The binder covers a patch of an integrating conjugative element protein from Pseudomonadota, where a β-strand lies between two helical segments and a short loop. The binder is a nanobody (VHH). Its CDR3 runs along the strand, while CDR1, CDR2 and part of the framework meet the loop and the helix leading into it.

Target sequence: MLGSRACLALGTDIWIVTDQQHRVHAPSHARVIELDAPTQIETTLSQGLPANPSDAAAEVRDRLGNRAVSQQLTAAYQGVTDAWRIGIAKIPAVVVDQRYVVYGEPDVAHAMARIQAYRETHP

Starting nanobody: QLQLVESGGGLVQAGGSMRLSCAASGFIIIVWMGWHRQAPGKQRELVAKILDGIGYYDDSVKGRFTISRDNTKNTVYLQMNSLKVEDTAVYYCAAQIDGDDVHPIYWGQGTQVTVSS

Predicted structure:
């Protein structure tokens, strides 16, 4: 209703920090950081491996040779690093311009509307 | 009108100790307080934060640095022991404020810590 247009007017850098247990409905222009993504990807890479350790290592190397997979893993680790760097304390978190944070609100549009109202009263 | 006022930086020899302090002004509720640092040519990184009385540390400083907070004064301290040349940086106090539904992050002006060999 009101939140989408108001949220887009506030800021250009929107991060949503979450995991599989704190799923949120994110707008398409927001960067979603899933803190458990590295573990999820690594678990998938470990499924169905041969019992022989040498063969298992070779299979993992082959799977990581897929450019899409390796790019996904790199981005996932970068997200964890970025959330740590800015000091995110809880999830889910909606973060605007790496400064304004709403915790515990799974409705992203609502969180962004709250950020806009706060900025208007705290220039 | 929040201000974060840092003190305690300066020059120290490797292996030495230093204590930084930072006071938050105003009647505010603080989610966490902490310290970031920025070495030349590097990104600002979190060093330590204190949340609900529990300190959290970057791996590079665990066991050497201790963060503590005096809630009655809204003051956070960083005790830095066994200092290394690699700890040389501008140290910024940071605080995340409880602004009702929004929790902005505020930064101090920074204090230089220089560790000489």
């Amino acid at each position: 209703m009101l939140g989408s247009r108001a949220c887009l007017a506030l800021g250009t850098d929107i991060w949503i920090v979450t995991d599989q247990q704190h799923r949120v409905h994110a707008p398409s222009h927001a960067r979603v950081i899933e803190l458990d993504a590295p573990t999820q990807i690594e678990t998938t890479l470990s499924q169905g491996l041969p019992a022989n350790p040498s063969d298992a290592a070779a299979e993992v190397r082959d799977r990581l040779g897929n450019r899409a997979v390796s790019q996904q893993l790199t981005a996932a680790y970068q997200g964890v690093t970025d959330a740590w760097r800015i000091g995110i304390a809880k999830i889910p978190a909606v973060v605007v311009d790496q400064r304004y944070v709403v915790y515990g609100e799974p409705d992203v549009a609502h969180a962004m509307a709250r950020i806009q109202a706060y900025r208007e009263t705290h220039p | 009108q929040l201000q974060l006022v840092e003190s305690g930086g300066g020059l120290v020899q490797a292996g030495g100790s230093m204590r930084l302090s930072c006071a938050a002004s105003g009647f505010i509720i603080i989610v966490w307080m902490g310290w970031h640092r920025q070495a030349p040519g590097k990104q600002r990184e979190l060093v330590a934060k204190i949340l609900d009385g529990i300190g959290y540390y970057d791996d590079s400083v665990k066991g050497r640095f201790t963060i503590s907070r005096d809630n009655t004064k809204n003051t956070v301290y960083l005790q830095m022991n066994s200092l290394k040349v690699e700890d040389t940086a501008v140290y910024y106090c940071a605080a995340q404020i409880d602004g009702d539904d929004v929790h902005p992050i505020y930064w101090g002006q920074g204090t230089q810590v220089t560790v000489s060999s």

Residues are numbered sequentially along each chain, without an antibody numbering scheme. All structures here are models, and the effects on binding are computed estimates that no experiment has tested.

## Candidate 1

Q: What follows from Trp32Ala in CDR1 of the starting nanobody?

A: The change is predicted to be very damaging. Trp32 rests against Gly87 in the target's loop and hydrogen-bonds to its backbone. With alanine, the binder cannot be placed reliably. Glycine leaves the backbone accessible to a flat indole ring, and a methyl group probably cannot replace that cover or its hydrogen bond.

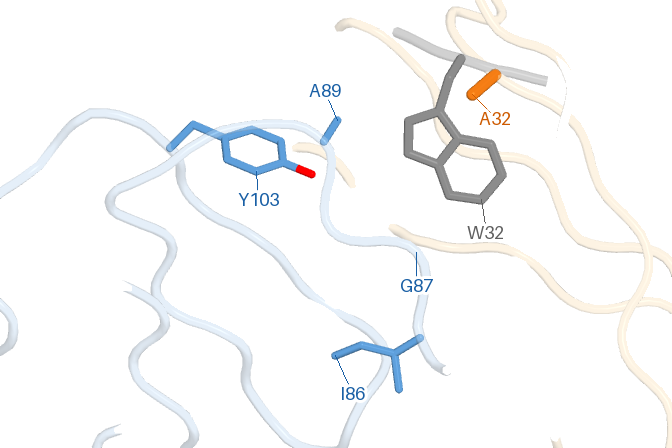
Trp32Ala near target Gly87 and Ala89, with the old side chain gray, the new one orange and target residues blue. Each close-up shows one of several predicted models, with close polar atoms joined by dashes; the description keeps to bonds found in a majority of the models.

## Candidate 2

Q: How do Gly99Phe, Asp101Met and Pro104Tyr fare together in CDR3?

A: They come out far behind the start in the prediction. Originally, Gly99 grazes target Tyr118, Asp101 forms a salt bridge with target Arg114, and Pro104 lies against target Tyr100 and Tyr118. No dependable pose emerges afterward. Replacing both glycine and proline may reshape the loop, but no single change can be blamed.

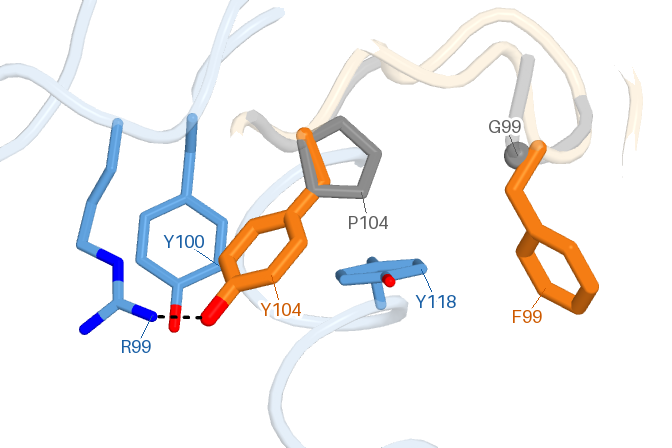
Pro104Tyr and Gly99Phe beside target Arg99, Tyr100 and Tyr118.

## Candidate 3

Q: What does Gln96Ile do in CDR3?

A: Its predicted effect is strongly negative. Gln96 both touches and hydrogen-bonds to Tyr103 on the target's strand. The variant's placement is uncertain, but isoleucine has no polar group in its side chain, so losing that bond is a plausible cause.

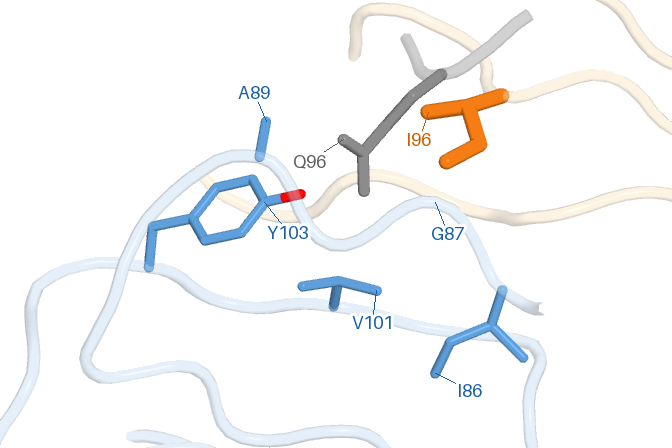
Gln96Ile with target Ala89, Val101 and Tyr103.

## Candidate 4

Q: What happens when Trp32Met in CDR1 joins Lys49Tyr in CDR2?

A: The candidate is predicted to bind far worse. Trp32 donates a hydrogen bond to the backbone of target Gly87, and Lys49 bonds to the backbones of target Gly87 and Ile88. Methionine lacks a side-chain donor and tyrosine lacks lysine's flexible reach. Either could loosen the hold on the loop, though there is no trustworthy pose to inspect.

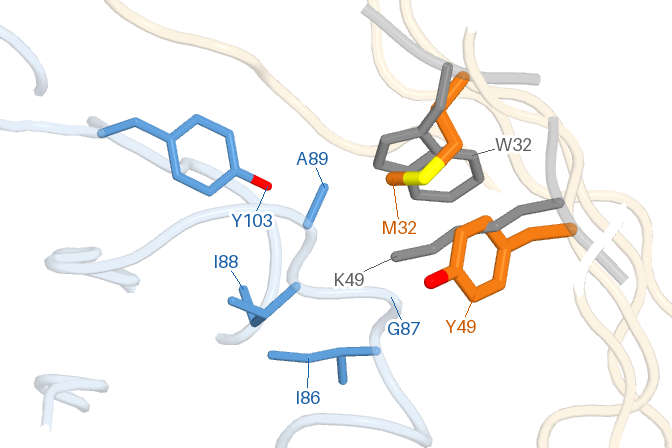
Trp32Met and Lys49Tyr around target Gly87, Ile88 and Ala89.

## Candidate 5

Q: Where does Asp58Lys in CDR2 lead when combined with Gln96Tyr and Gly99Asn in CDR3?

A: The modelled interface deteriorates sharply. In the start, Asp58 hydrogen-bonds to target Trp84 and Gln96 to target Tyr103, while Gly99 only skims target Tyr118. The new contacts are unresolved. Lysine cannot accept a hydrogen bond as aspartate does, and tyrosine may crowd position 96, but the effects cannot be separated.

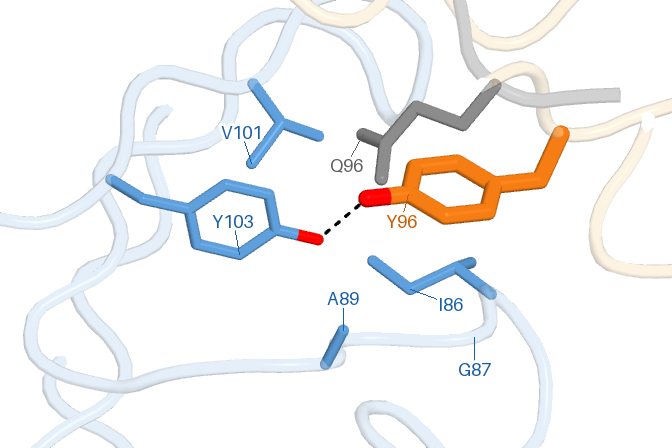
Gln96Tyr near target Gly87, Val101 and Tyr103.

## Candidate 6

Q: What is the effect of Asp101Glu, Ile105Glu and Tyr106Phe, all in CDR3?

A: The set is predicted to be severely damaging. Beforehand, Asp101 pairs with target Arg114, Ile105 shares a backbone hydrogen bond with target Arg99, and Tyr106 lightly touches target Arg99 and Tyr118. The variant finds no convincing position. Two changes are conservative, which casts suspicion on the new charge at 105 without isolating it.

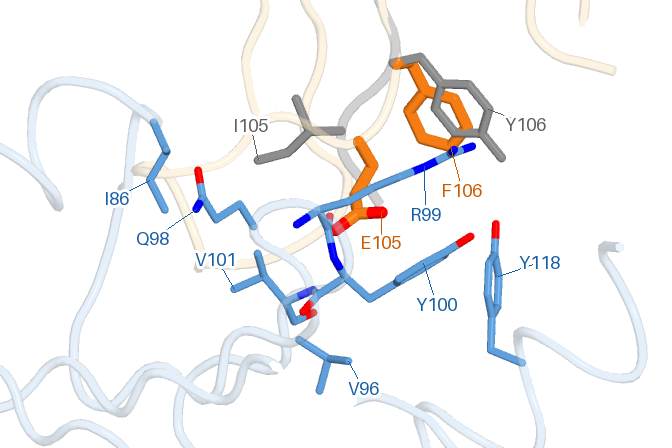
Ile105Glu and Tyr106Phe, laid onto the earlier design's pose, near target Ile86, Arg99 and Tyr118.

## Candidate 7

Q: How does the binder respond to Asp58Tyr in CDR2 with Asp101Tyr and Ile105Trp in CDR3?

A: It is predicted to bind much worse. Large aromatics replace the carboxylates that meet target Trp84 and Arg114, as well as the isoleucine whose backbone pairs with target Arg99. Crowding is possible, but the complex is too uncertain to show it.

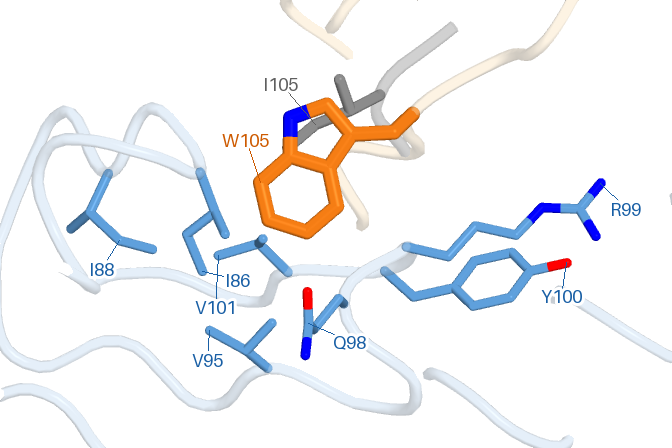
Ile105Trp among target Ile86, Gln98, Arg99 and Val101.

## Candidate 8

Q: What comes of Tyr57Asn in CDR2 plus Val102Ile in CDR3?

A: The pair comes out behind in the prediction, and the start remains the best design so far. Tyr57 hardly reaches target Trp84, whereas binder Val102 nestles among target Tyr100, Arg114, Ile115 and Tyr118. That pocket may lack room for an extra carbon, a tentative reading given two changes and no reliable pose.

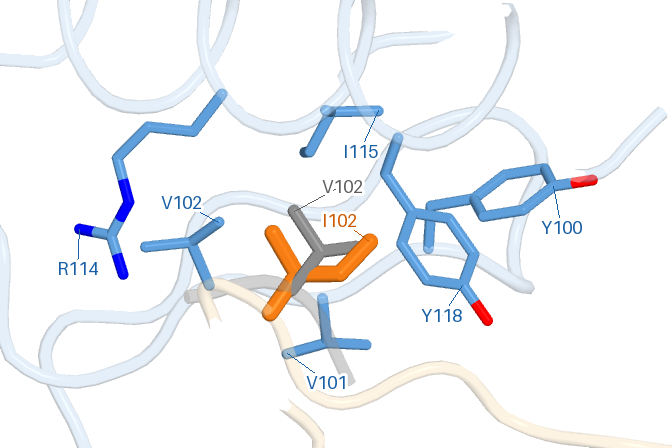
Val102Ile among target Tyr100, Arg114, Ile115 and Tyr118.

## Candidate 9

Q: What does Ile105Leu do on its own in CDR3?

A: It is predicted to be advantageous, giving a new best design so far. Leu105 keeps the backbone pairing with target Arg99, adds another hydrogen bond to it from its own backbone, and settles against target Ile86 and Arg99. Framework Leu46 also gains a backbone hydrogen bond to target Trp84. Moving the branch one carbon outward probably lets the same hydrophobic volume fit more closely.

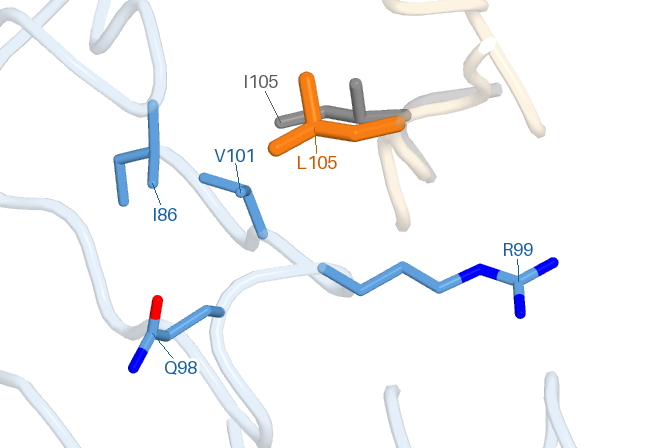
Ile105Leu beside target Ile86, Gln98 and Arg99.

## Candidate 10

Q: With Leu105 carried forward, how do Tyr57Val and Asp58Ile in CDR2 fare alongside Ile97Val in CDR3?

A: The predicted effect is negative. Ile58 presses against target Trp84, which Asp58 now only grazes, and binder His103 gains contact with target Val101. However, positions 57 and 97 lose faint contacts with target Trp84 and Tyr118. Binder Leu46 and Lys49 also lose hydrogen bonds to target Trp84 and Gly87, and Leu105 leaves target Ile86. These scattered losses appear to outweigh the gains.

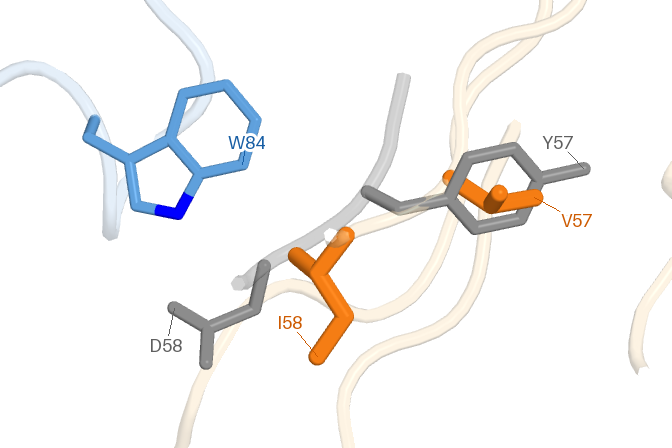
Asp58Ile and Tyr57Val next to target Trp84.

## Candidate 11

Q: What results from Asp58Met in CDR2 with Asp101Met and Tyr106Ala in CDR3?

A: The modelled interface improves, and all three changes enter the best design so far. Met58 turns a glancing contact with target Trp84 into packing. Where Asp101 rests on target Arg114 alone, Met101 reaches target Val102 and His110 too. Ala106 gives up only marginal contacts. The flexible, nonpolar methionines may help, though neither is tested alone.

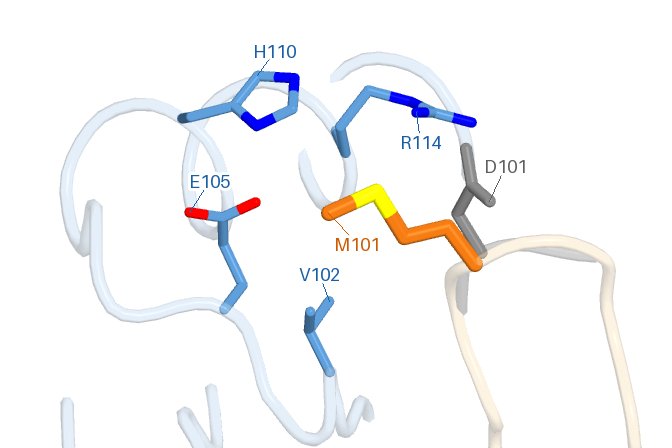
Asp101Met with target Val102, His110 and Arg114.

## Candidate 12

Q: What if those methionines undergo Met58Phe and Met101Asp?

A: This candidate is predicted to bind worse. Phe58 loses steady contact with target Trp84, and Asp101 merely brushes target Val101 and Val102, without methionine's packing or the original salt bridge. Reduced contact is a possible cause. Restoring a residue need not restore its earlier interactions.

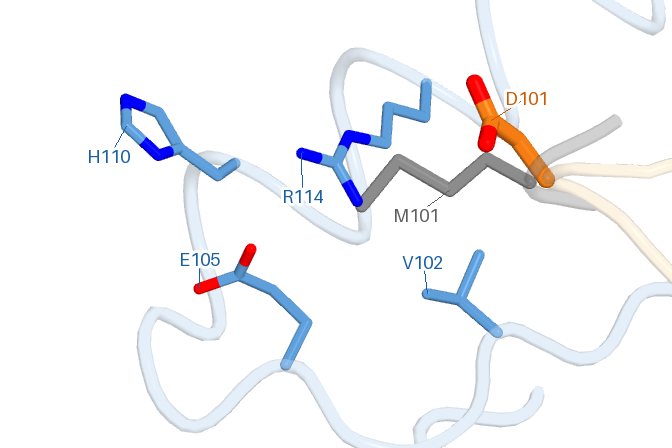
Met101Asp near target Val102, Glu105, His110 and Arg114.

## Candidate 13

Q: How does Tyr56Ile in CDR2 work out with Asp100Ser in CDR3?

A: The pair falls far behind in the prediction. Tyr56 lies against target Trp84, while Asp100 has no lasting partner on the target. The variant cannot be positioned with confidence. Lost aromatic packing is the simpler explanation, although Asp100 could help shape CDR3.

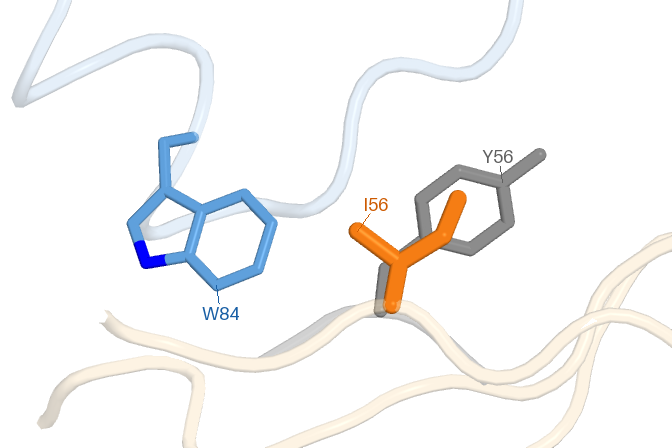
Tyr56Ile beside target Trp84.

## Candidate 14

Q: What follows from Val102Pro in CDR3?

A: The modelled interface deteriorates greatly. Valine occupies the pocket lined by target Tyr100, Arg114, Ile115 and Tyr118, and with proline no credible arrangement emerges. Proline restricts the backbone and removes its amide hydrogen, which may disturb both the pocket fit and the adjacent strand pairing.

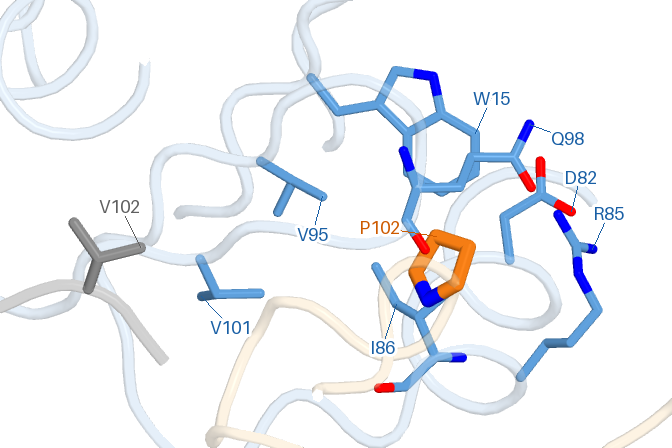
Val102Pro, laid onto the earlier design's pose, with target Arg85, Ile86, Gln98 and Val101.

## Candidate 15

Q: What do Met58Asp in CDR2 and Met101Gly in CDR3 do together?

A: They come out ahead in the prediction and are carried into the best design so far. Asp58 retains packing against target Trp84 and adds a hydrogen bond to it. Gly101 gives up methionine's packing for faint contacts, yet the backbone of binder Asp100 now bonds to target Arg114, and binder His103 rests on target Val101. Glycine may let the loop settle more favorably, but its share cannot be separated from that of Asp58.

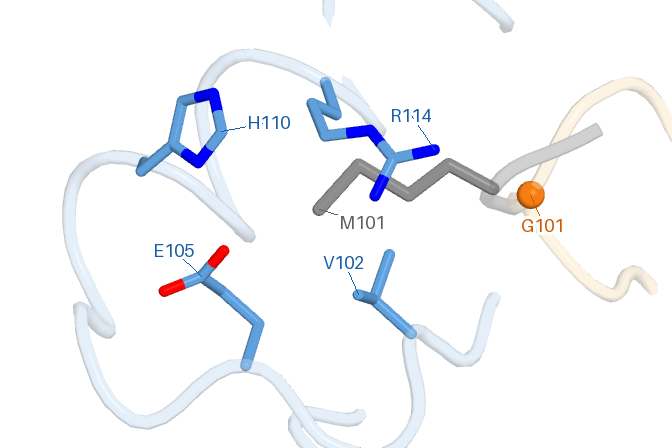
Met101Gly near target Val102, His110 and Arg114.

## Candidate 16

Q: How does His103Leu fare in CDR3?

A: The predicted effect is strongly negative. Leucine preserves the backbone pairing with target Val101 and the packing against target Val101 and Tyr103. Only histidine's side-chain hydrogen bond to the Val101 backbone disappears. The contacts alone do not explain so large an effect, though leucine's branched shape might sit awkwardly against the strand.

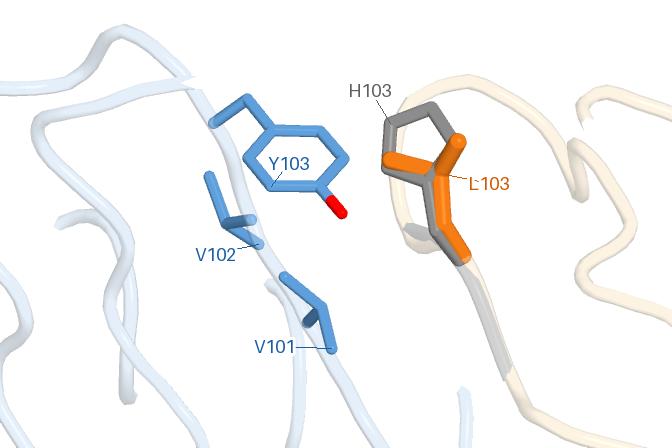
His103Leu along target Val101, Val102 and Tyr103.

## Candidate 17

Q: What is the effect of Ile28Ala in CDR1 with Ala106Tyr in CDR3?

A: The pair is predicted to be tolerated, making little difference, and is not carried forward. Neither residue at 28 steadily contacts the target, and the restored Tyr106 adds only a light touch on target Arg99. Both positions seem peripheral.

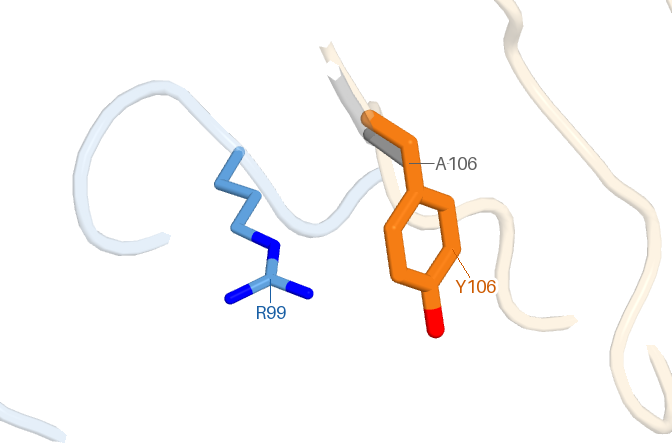
Ala106Tyr beside target Arg99.

## Candidate 18

Q: What happens with the consecutive CDR3 changes His103Tyr, Pro104Ile and Leu105Thr?

A: The candidate is predicted to bind far worse. Backbone pairing survives, and Ile104 even adds contact with target Arg99. But Tyr103 lacks histidine's side-chain bond, and Thr105 loses leucine's packing against target Ile86 and Arg99, along with the extra bond to Arg99. Binder Lys49 and Asp100 also lose bonds to target Gly87 and Arg114. Strand pairing apparently needs well-fitting side chains to support it.

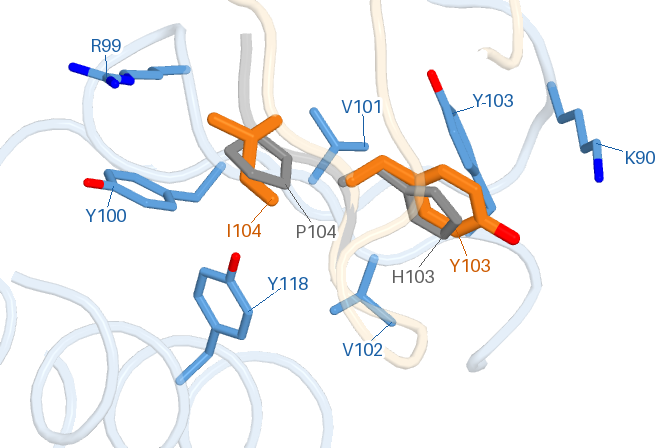
His103Tyr and Pro104Ile with target Arg99, Tyr100, Tyr103 and Tyr118.

## Candidate 19

Q: How does His103Met fare in CDR3?

A: It comes out about level in the prediction, so histidine stays. Met103 keeps the backbone pairing with target Val101 and contact with target Tyr103. It loses the side-chain bond and packing with Val101, and binder Val102 leaves target Tyr100. Since methionine also lacks histidine's bond, shape or flexibility is a likelier explanation for leucine's penalty.

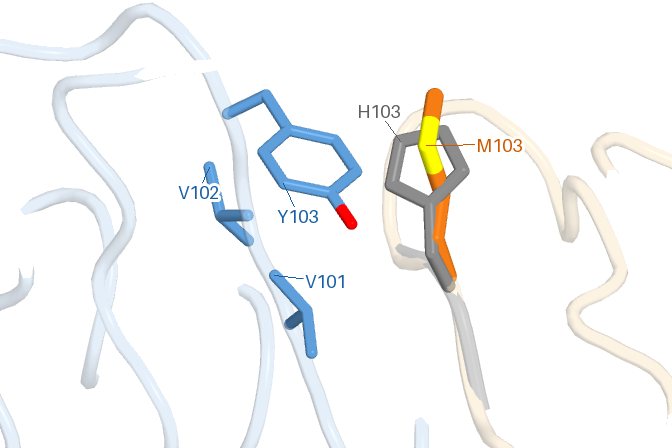
His103Met along target Val101, Val102 and Tyr103.

## The resulting design

Candidate 15 is the best overall and is predicted to bind far better than the start, with a confidently modelled interface. Its net changes are Asp101Gly, Ile105Leu and Tyr106Ala.

Final sequence: QLQLVESGGGLVQAGGSMRLSCAASGFIIIVWMGWHRQAPGKQRELVAKILDGIGYYDDSVKGRFTISRDNTKNTVYLQMNSLKVEDTAVYYCAAQIDGDGVHPLAWGQGTQVTVSS

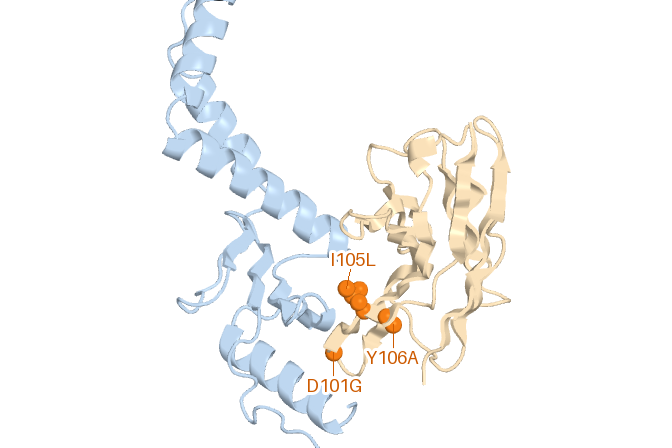
The whole final complex, with the target pale blue, the binder pale orange and side chains that differ from the start as orange spheres.

The predictions favor a CDR3 whose backbone at positions 103 and 105 pairs with target Val101 and Arg99. They favor leucine at 105 to reach target Ile86, histidine or methionine at 103, and Gln96 to hydrogen-bond to target Tyr103. The binder's compact Val102 and Pro104 fit against target Tyr100 and Tyr118. Glycine at 101 does well alongside Asp58, while positions 28 and 106 appear permissive.

On the other side of the site, the favored binder offers Trp32 and Lys49 as donors to the target's loop backbone. It surrounds target Trp84 with Leu46, aromatic Tyr56 and hydrogen-bonding Asp58, while polar framework residues His36 and Gln43, never varied here, meet target Arg85.

The predictions most directly disfavor alanine at binder position 32, isoleucine at 96, proline at 102 and leucine at 103. Combined changes also suggest avoiding charged, polar or very bulky side chains at 105, and any added packing that costs the existing hold on the target's loop.